# Tuning a nanobody against a Xanthomonadaceae peptidase

The starting design is a nanobody that sits against a largely helical surface of a peptidase from Xanthomonadaceae.

Target sequence: MALTYAEILNEQGTREAGQRAQAMLRPLLSQSGNDPVFQQRYARASELAGDSVRASEAYAEAAFLSGRPEQSLMQLQALKRNPALDYVGRARVDARIEAITPTVLELRRQGVQDPDLDRR

Starting nanobody: QVQLQESGGGLVEAGGSLRLSCLGSGLTSSIYANGWFRQAPGKEREFVASIKRRDGSTNYADSVKGRFTISRDNAKNTVYLQMSSLKPEDTAVYYCAGFTPRFLEVWGQGTQVTVSS

The two are predicted to dock like this:
Amino acid sequence: MALTYAEILNEQGTREAGQRAQAMLRPLLSQSGNDPVFQQRYARASELAGDSVRASEAYAEAAFLSGRPEQSLMQLQALKRNPALDYVGRARVDARIEAITPTVLELRRQGVQDPDLDRR
Amino acid sequence: QVQLQESGGGLVEAGGSLRLSCLGSGLTSSIYANGWFRQAPGKEREFVASIKRRDGSTNYADSVKGRFTISRDNAKNTVYLQMSSLKPEDTAVYYCAGFTPRFLEVWGQGTQVTVSS
Repeated sequence: MALTYAEILNEQGTREAGQRAQAMLRPLLSQSGNDPVFQQRYARASELAGDSVRASEAYAEAAFLSGRPEQSLMQLQALKRNPALDYVGRARVDARIEAITPTVLELRRQGVQDPDLDRR
Repeated sequence: QVQLQESGGGLVEAGGSLRLSCLGSGLTSSIYANGWFRQAPGKEREFVASIKRRDGSTNYADSVKGRFTISRDNAKNTVYLQMSSLKPEDTAVYYCAGFTPRFLEVWGQGTQVTVSS
């Protein structure tokens, strides 16, 4: 229901519709926030609303939930340079970076074992 | 759900010491880092200190380095802020925070610290 209505609002492409969609979805983050589609709709709503910090956080979370943790990490690191990020937002972003870094390092370790580098 | 409750605030003379406590309840294992923030009247909330759950590493605002210490007692689900050499400019409401994976920070209600000259 809420996700479908937010999708309709986001299709309008206006700041006002984005603000309404963001307000509808934000209370649902605790129960639906582990769904990458939810995060994508929340990210788009936040972007339309002009909330660049919450948009970037949601896009990074959607990437992580879709199995792209390195992309998520890169997006969060870029977010730290956003001038709209206040003290609380920086602490929030730093905590998430720390939480996902082990996953990214493990994935890099697996991906760096390149057969072309395997010489005996 | 995670809930946080601060305690230990009060009135203290300049140069004095105070220990704040932050008791966690609920799903506290979902918290990746804890922090202390403070807000003086008419100012924005500012970072004071943080402690990471995994390795216990700490970070401090420059204004409190060497005077404040954050620590955690996992058996009691409690995070502490030991404040020493208190100054009148440390007067604020102090908030405990917990940061979870989906950018859902959890806050306590705050505890007042007042440092008299």

Numbering runs sequentially along each chain, without an antibody scheme. The nanobody's framework meets target Y87, V88 and A91, while its CDR1 and CDR2 loops lie near target E98 and A99. CDR3 reaches across to target L29, S30 and E57 and forms a salt bridge with target R92. All structures and outcomes here are computed, not measured.

Each round changes the best design so far, called the reference, and is compared with it.

## Round 1: F103Y

In CDR3, F103 rests against target E57, L76, R92 and R96. Changing it to tyrosine is predicted to weaken binding. The variant cannot be placed reliably, but the added hydroxyl may be hard to accommodate here.

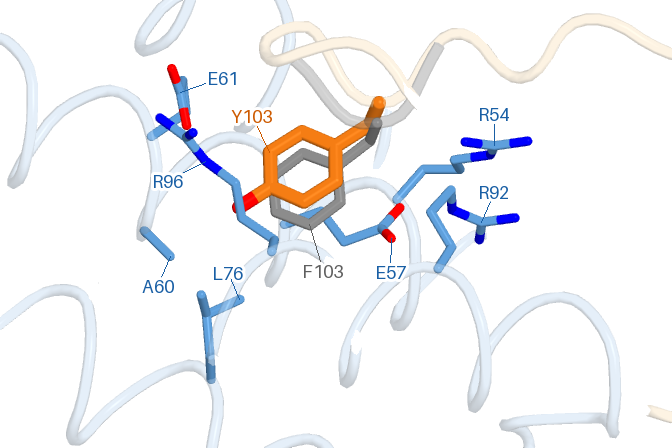
F103Y near target E57, L76, R92 and R96, with the old side chain gray, the new one orange and target residues blue. Dashes in these pictures mark polar contacts in a single prediction; the text follows the consensus of the predictions, so the two can differ.

## Round 2: Y32K

Lysine replaces Y32, a CDR1 residue touching target A99. Computed binding goes down, and the pose is uncertain. A charged side chain is probably a poor partner for alanine's methyl group.

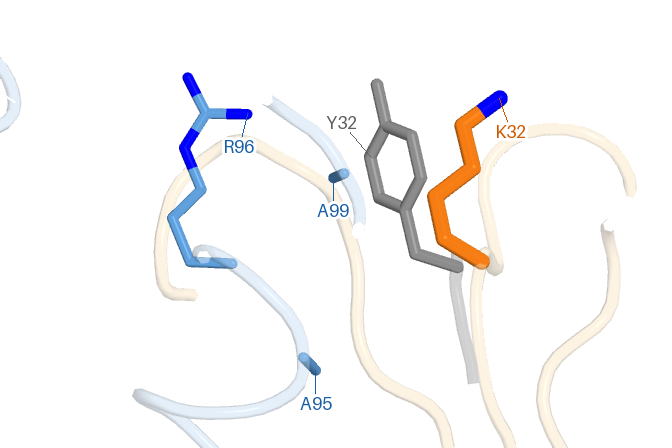
Y32K laid onto the reference pose, near target A95, R96 and A99.

## Round 3: F103P

Proline replaces the CDR3 ring that contacts target E57, L76, R92 and R96. This is predicted to destabilize the complex greatly. No dependable pose emerges; proline may both shorten the side chain's reach and distort the loop.

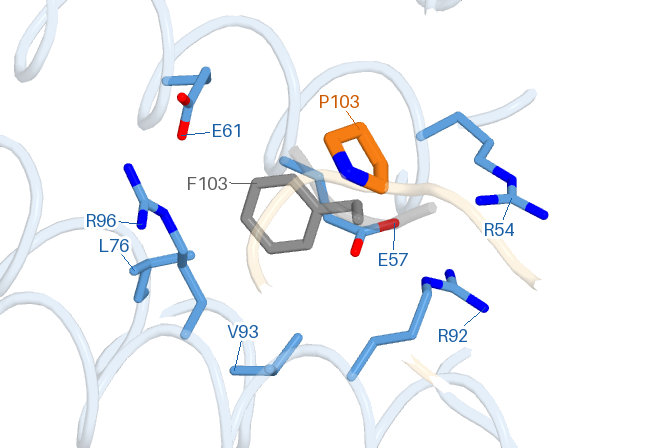
F103P among target E57, L76, R92 and R96.

## Round 4: Y32F

Binder Y32, beside target A99, loses only its hydroxyl. Predicted binding is weaker. The new placement is unclear, and the original contact does not explain why the hydroxyl should matter.

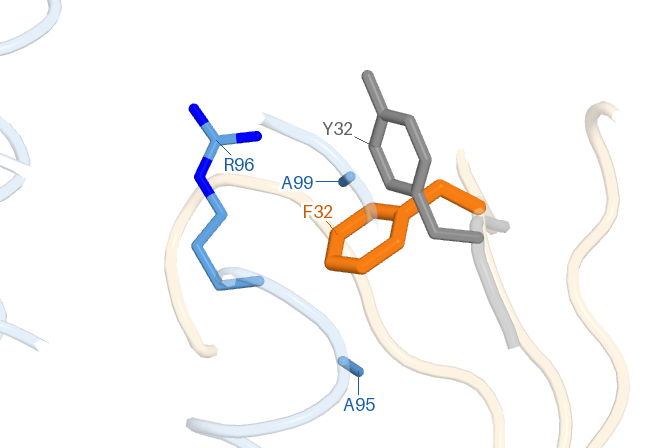
Y32F beside target A95, R96 and A99.

## Round 5: D55F, R102S and F103A

In CDR2, D55 lies near the like charge of target E98. In CDR3, R102 touches target loop residues G33 and N34, and F103 occupies the site by target L76. Together, the changes send computed binding sharply down, leaving the pose unresolved. Losing the bulk of F103 is a plausible cause, but no change is isolated.

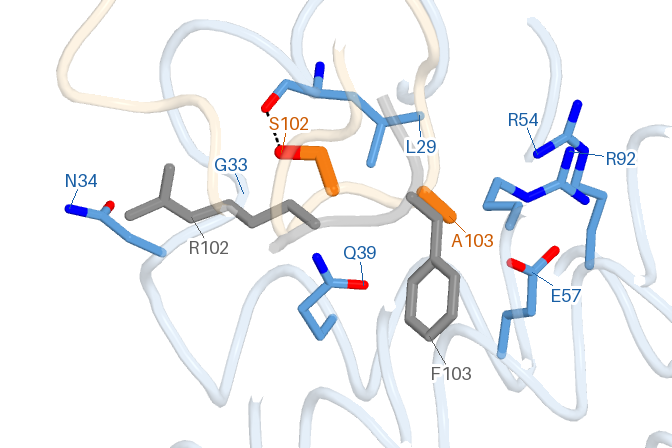
F103A and R102S with target G33, N34, E57 and R92.

## Round 6: L104Q

Polar glutamine replaces L104, which holds CDR3 against target L29 and S30. Predicted binding is essentially unchanged, so the reference stays.

Q104 only grazes target S30 and R92. Among other shifts, binder R102 leaves the target loop for a salt bridge with target E61, close to the like charge of target R96. Gains and losses may cancel.

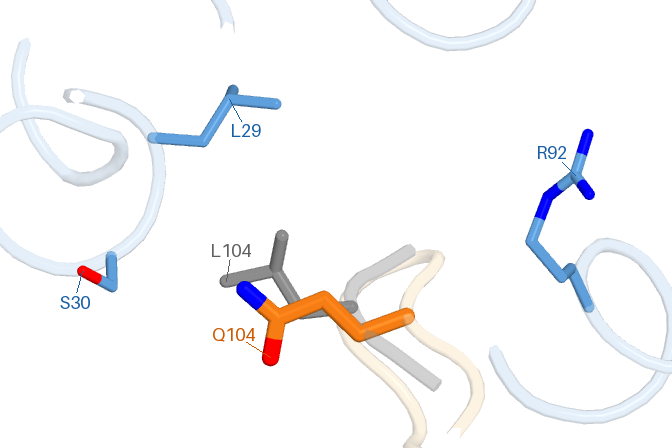
L104Q near target L29, S30 and R92.

## Round 7: K52E, R54F and P101I

In CDR2, K52 touches target E98 and R54 touches target P102; in CDR3, P101 brushes target R96. The triple variant is predicted to bind much more weakly. Its contacts are uncertain, though making CDR2 more negative beside target E98 could hurt, as could loosening CDR3 by removing proline.

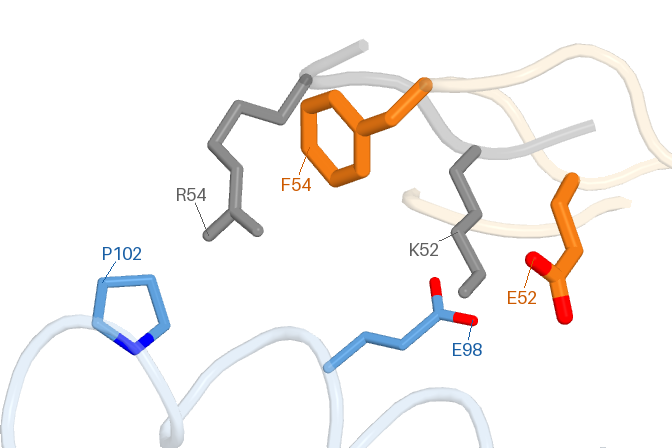
R54F and K52E near target E98 and P102.

## Round 8: F103V

Valine takes the place of binder F103 against target E57, L76, R92 and R96. Computed binding falls steeply, with no reliable pose. Although hydrophobic, valine branches close to the backbone and may be too short to fill the site.

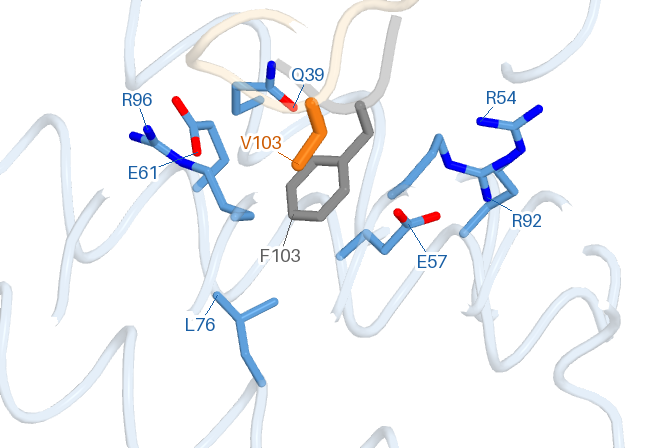
F103V among target E57, L76, R92 and R96.

## Round 9: F103L

Leucine replaces the same ring, between target E57, L76, R92 and R96. The change is predicted to strengthen binding, and this design becomes the reference.

L103 keeps target E57, R92 and R96, trading L76 for V93. Binder Y32 and R54 now lean on target E98, and binder D55 no longer crowds that charge. Leucine reaches farther than valine and is more adaptable than a ring, which may give a better fit.

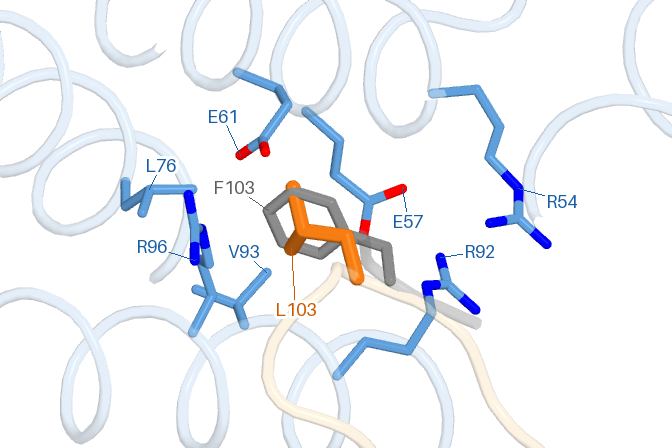
F103L among target E57, L76, R92, V93 and R96.

## Round 10: E105V

Valine replaces CDR3's E105, which in the reference forms salt bridges with target R54 and R92 and touches target V88. Predicted binding is far weaker. The pose is unsettled, but valine cannot pair with those arginines, a likely reason for the loss.

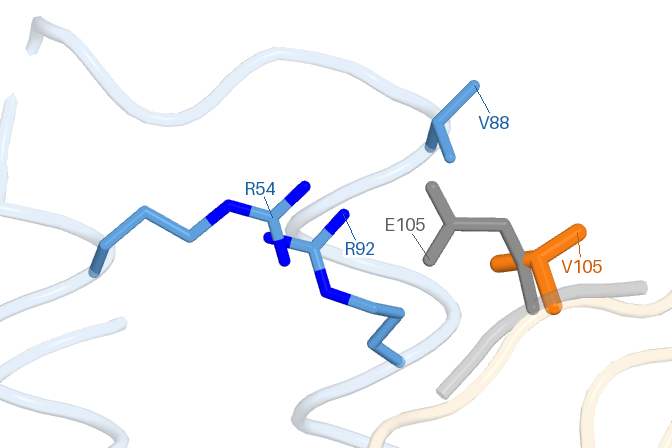
E105V with target R54, V88 and R92.

## Round 11: L103D

Binder L103, nestled against target E57, R92, V93 and R96, becomes aspartate. This is predicted to destabilize the complex severely, and no trustworthy placement emerges. The site's charged residues probably offer mainly their carbon stems, so an acid would shed water for little return and could repel target E57.

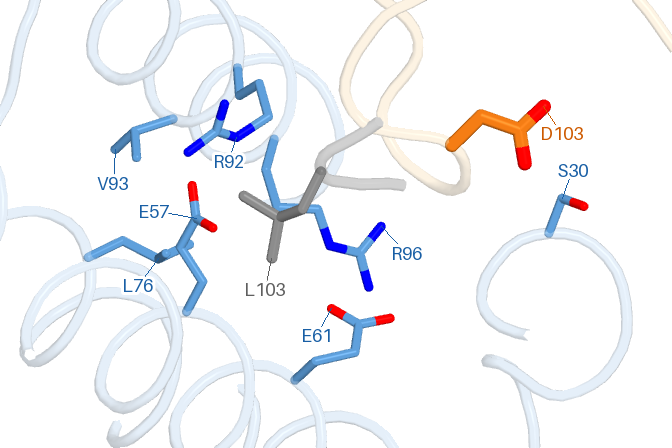
L103D laid onto the reference pose, among target E57, E61, R92 and R96.

## Round 12: Y32F, F99H and L104I

Binder Y32 contacts target A95, E98 and A99. In CDR3, F99 covers target V88, A91 and R92, while L104 meets target L29 and S30. Computed binding drops a long way, without a clear pose. Polar histidine may suit its patch poorly, and Y32F was unfavorable earlier, but their shares cannot be separated.

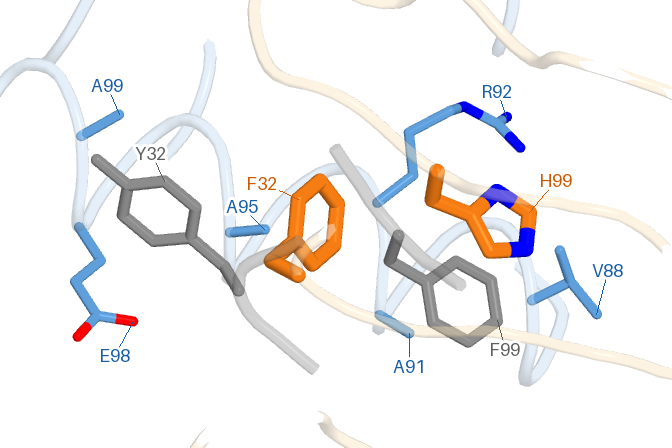
Y32F and F99H along target V88, A91, R92, A95 and A99.

## Round 13: R54S, L104I and E105F

Binder R54 pairs with target E98, binder L104 touches target L29 and S30, and binder E105 bridges target R54 and R92. Changing them together is predicted to weaken binding greatly. The new contacts are unknown; losing the charge of E105 would be consistent with round 10.

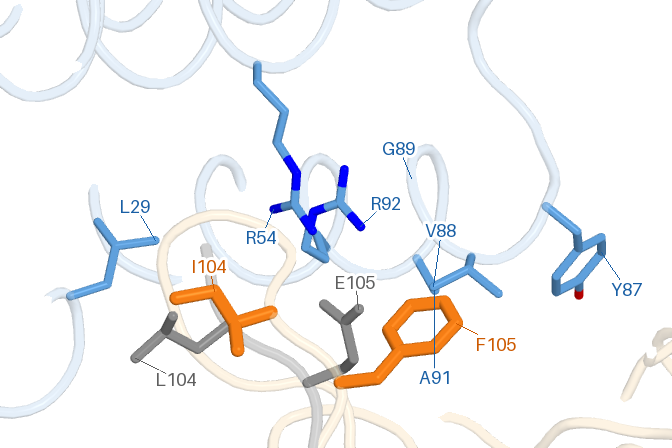
E105F and L104I laid onto the reference pose, near target L29, R54, V88 and R92.

## Round 14: F99W

Tryptophan enlarges the CDR3 ring lying on target V88, A91 and R92. The variant is predicted to bind more tightly and becomes the reference, carrying F103L with it.

W99 keeps those contacts, reaches target Y87 and hydrogen-bonds to the backbone of target V88. The broader ring and its NH donor probably outweigh the packing lost at binder Y32 and R54.

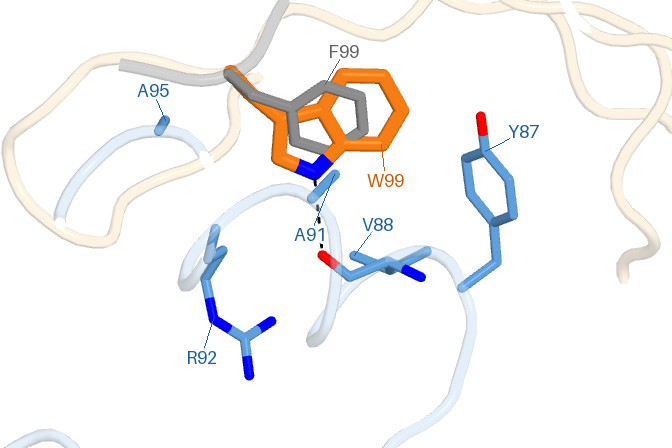
F99W against target Y87, V88, A91 and R92.

## Round 15: A33I

In CDR1, A33 has no consistent contact with the target. With isoleucine there, computed binding goes down sharply. The variant has no dependable placement, though the extra bulk may crowd neighboring side chains in this reference.

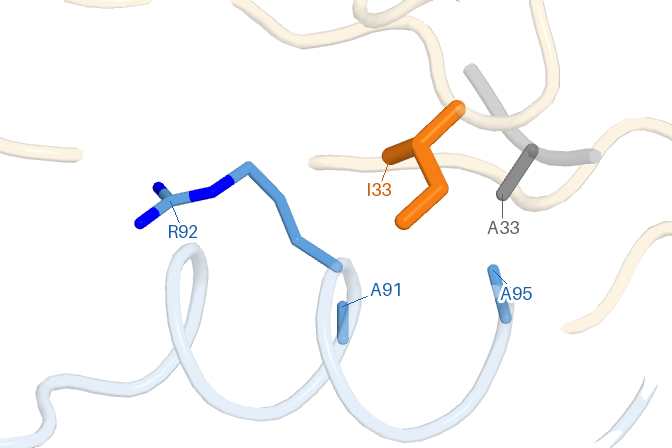
A33I near target A91, R92 and A95.

## Round 16: R54S

Serine replaces binder R54, which forms a salt bridge with target E98. Predicted binding holds about level, and the reference keeps its arginine. S54 only skims target E98, suggesting that the bridge adds little, perhaps because water competes for both charges.

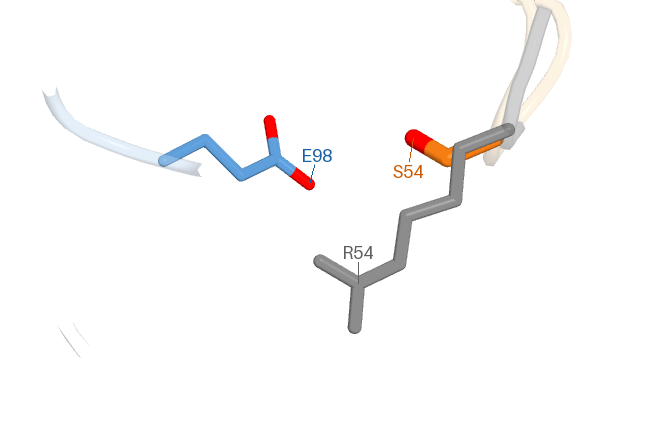
Binder R54S beside target E98.

## Round 17: Y32L, A33I and W99F

Binder Y32 lies on target D94, A95 and E98, while binder A33 has no stable partner. Binder W99, spanning target Y87, V88, A91 and R92, reverts to phenylalanine. The combination is predicted to stabilize the complex and becomes the reference.

L32 meets target A95 and A99, and I33 meets target D94 and A95. F99 gives up target Y87 and the backbone hydrogen bond. Since A33I alone was strongly unfavorable, smaller residues at 32 and 99 may make room for it, although no single change can take the credit.

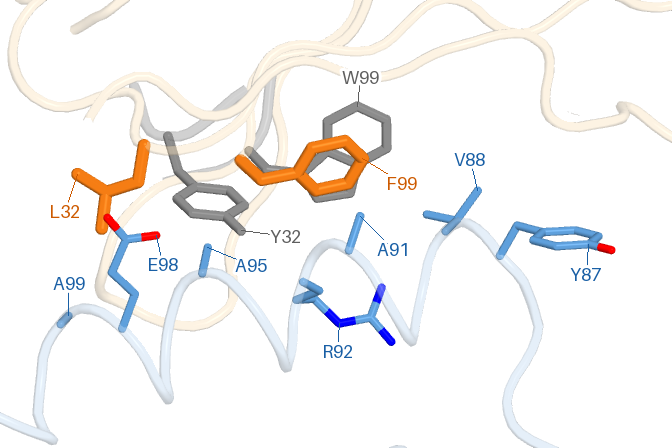
W99F and Y32L along target Y87, V88, R92, A95 and A99.

## The resulting design

The best design overall comes from round 17. It differs from the start by Y32L, A33I and F103L, and its predicted binding is much stronger, with a confidently modelled interface.

Final nanobody: QVQLQESGGGLVEAGGSLRLSCLGSGLTSSILINGWFRQAPGKEREFVASIKRRDGSTNYADSVKGRFTISRDNAKNTVYLQMSSLKPEDTAVYYCAGFTPRLLEVWGQGTQVTVSS

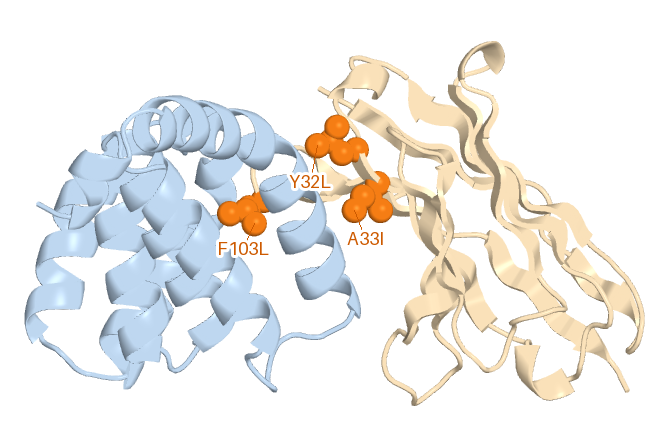
The final complex, with the target pale blue, the binder pale orange and the side chains that differ from the start as orange spheres.

## What this target wants from a binder

The predictions favor a CDR3 built around target R92, with glutamate at 105 to pair with its charge and leucine at 103 to fit beside it and target E57, E61, V93 and R96. They favor a large hydrophobic ring at binder 99, over target V88 and A91: tryptophan alongside Y32 and A33, or, better overall, phenylalanine with the aliphatic L32 and I33 covering target A95.

Framework F37, F47 and W107 cover target Y87 and V88 in the model, though they remain untested. Binder positions 54 and 104 each tolerate a neutral polar replacement.

The predictions disfavor valine, proline, aspartate or tyrosine at binder 103, a hydrophobic replacement for E105, and lysine or phenylalanine at 32. They also disfavor isoleucine at 33 while Y32 and W99 remain, so those positions are best chosen together.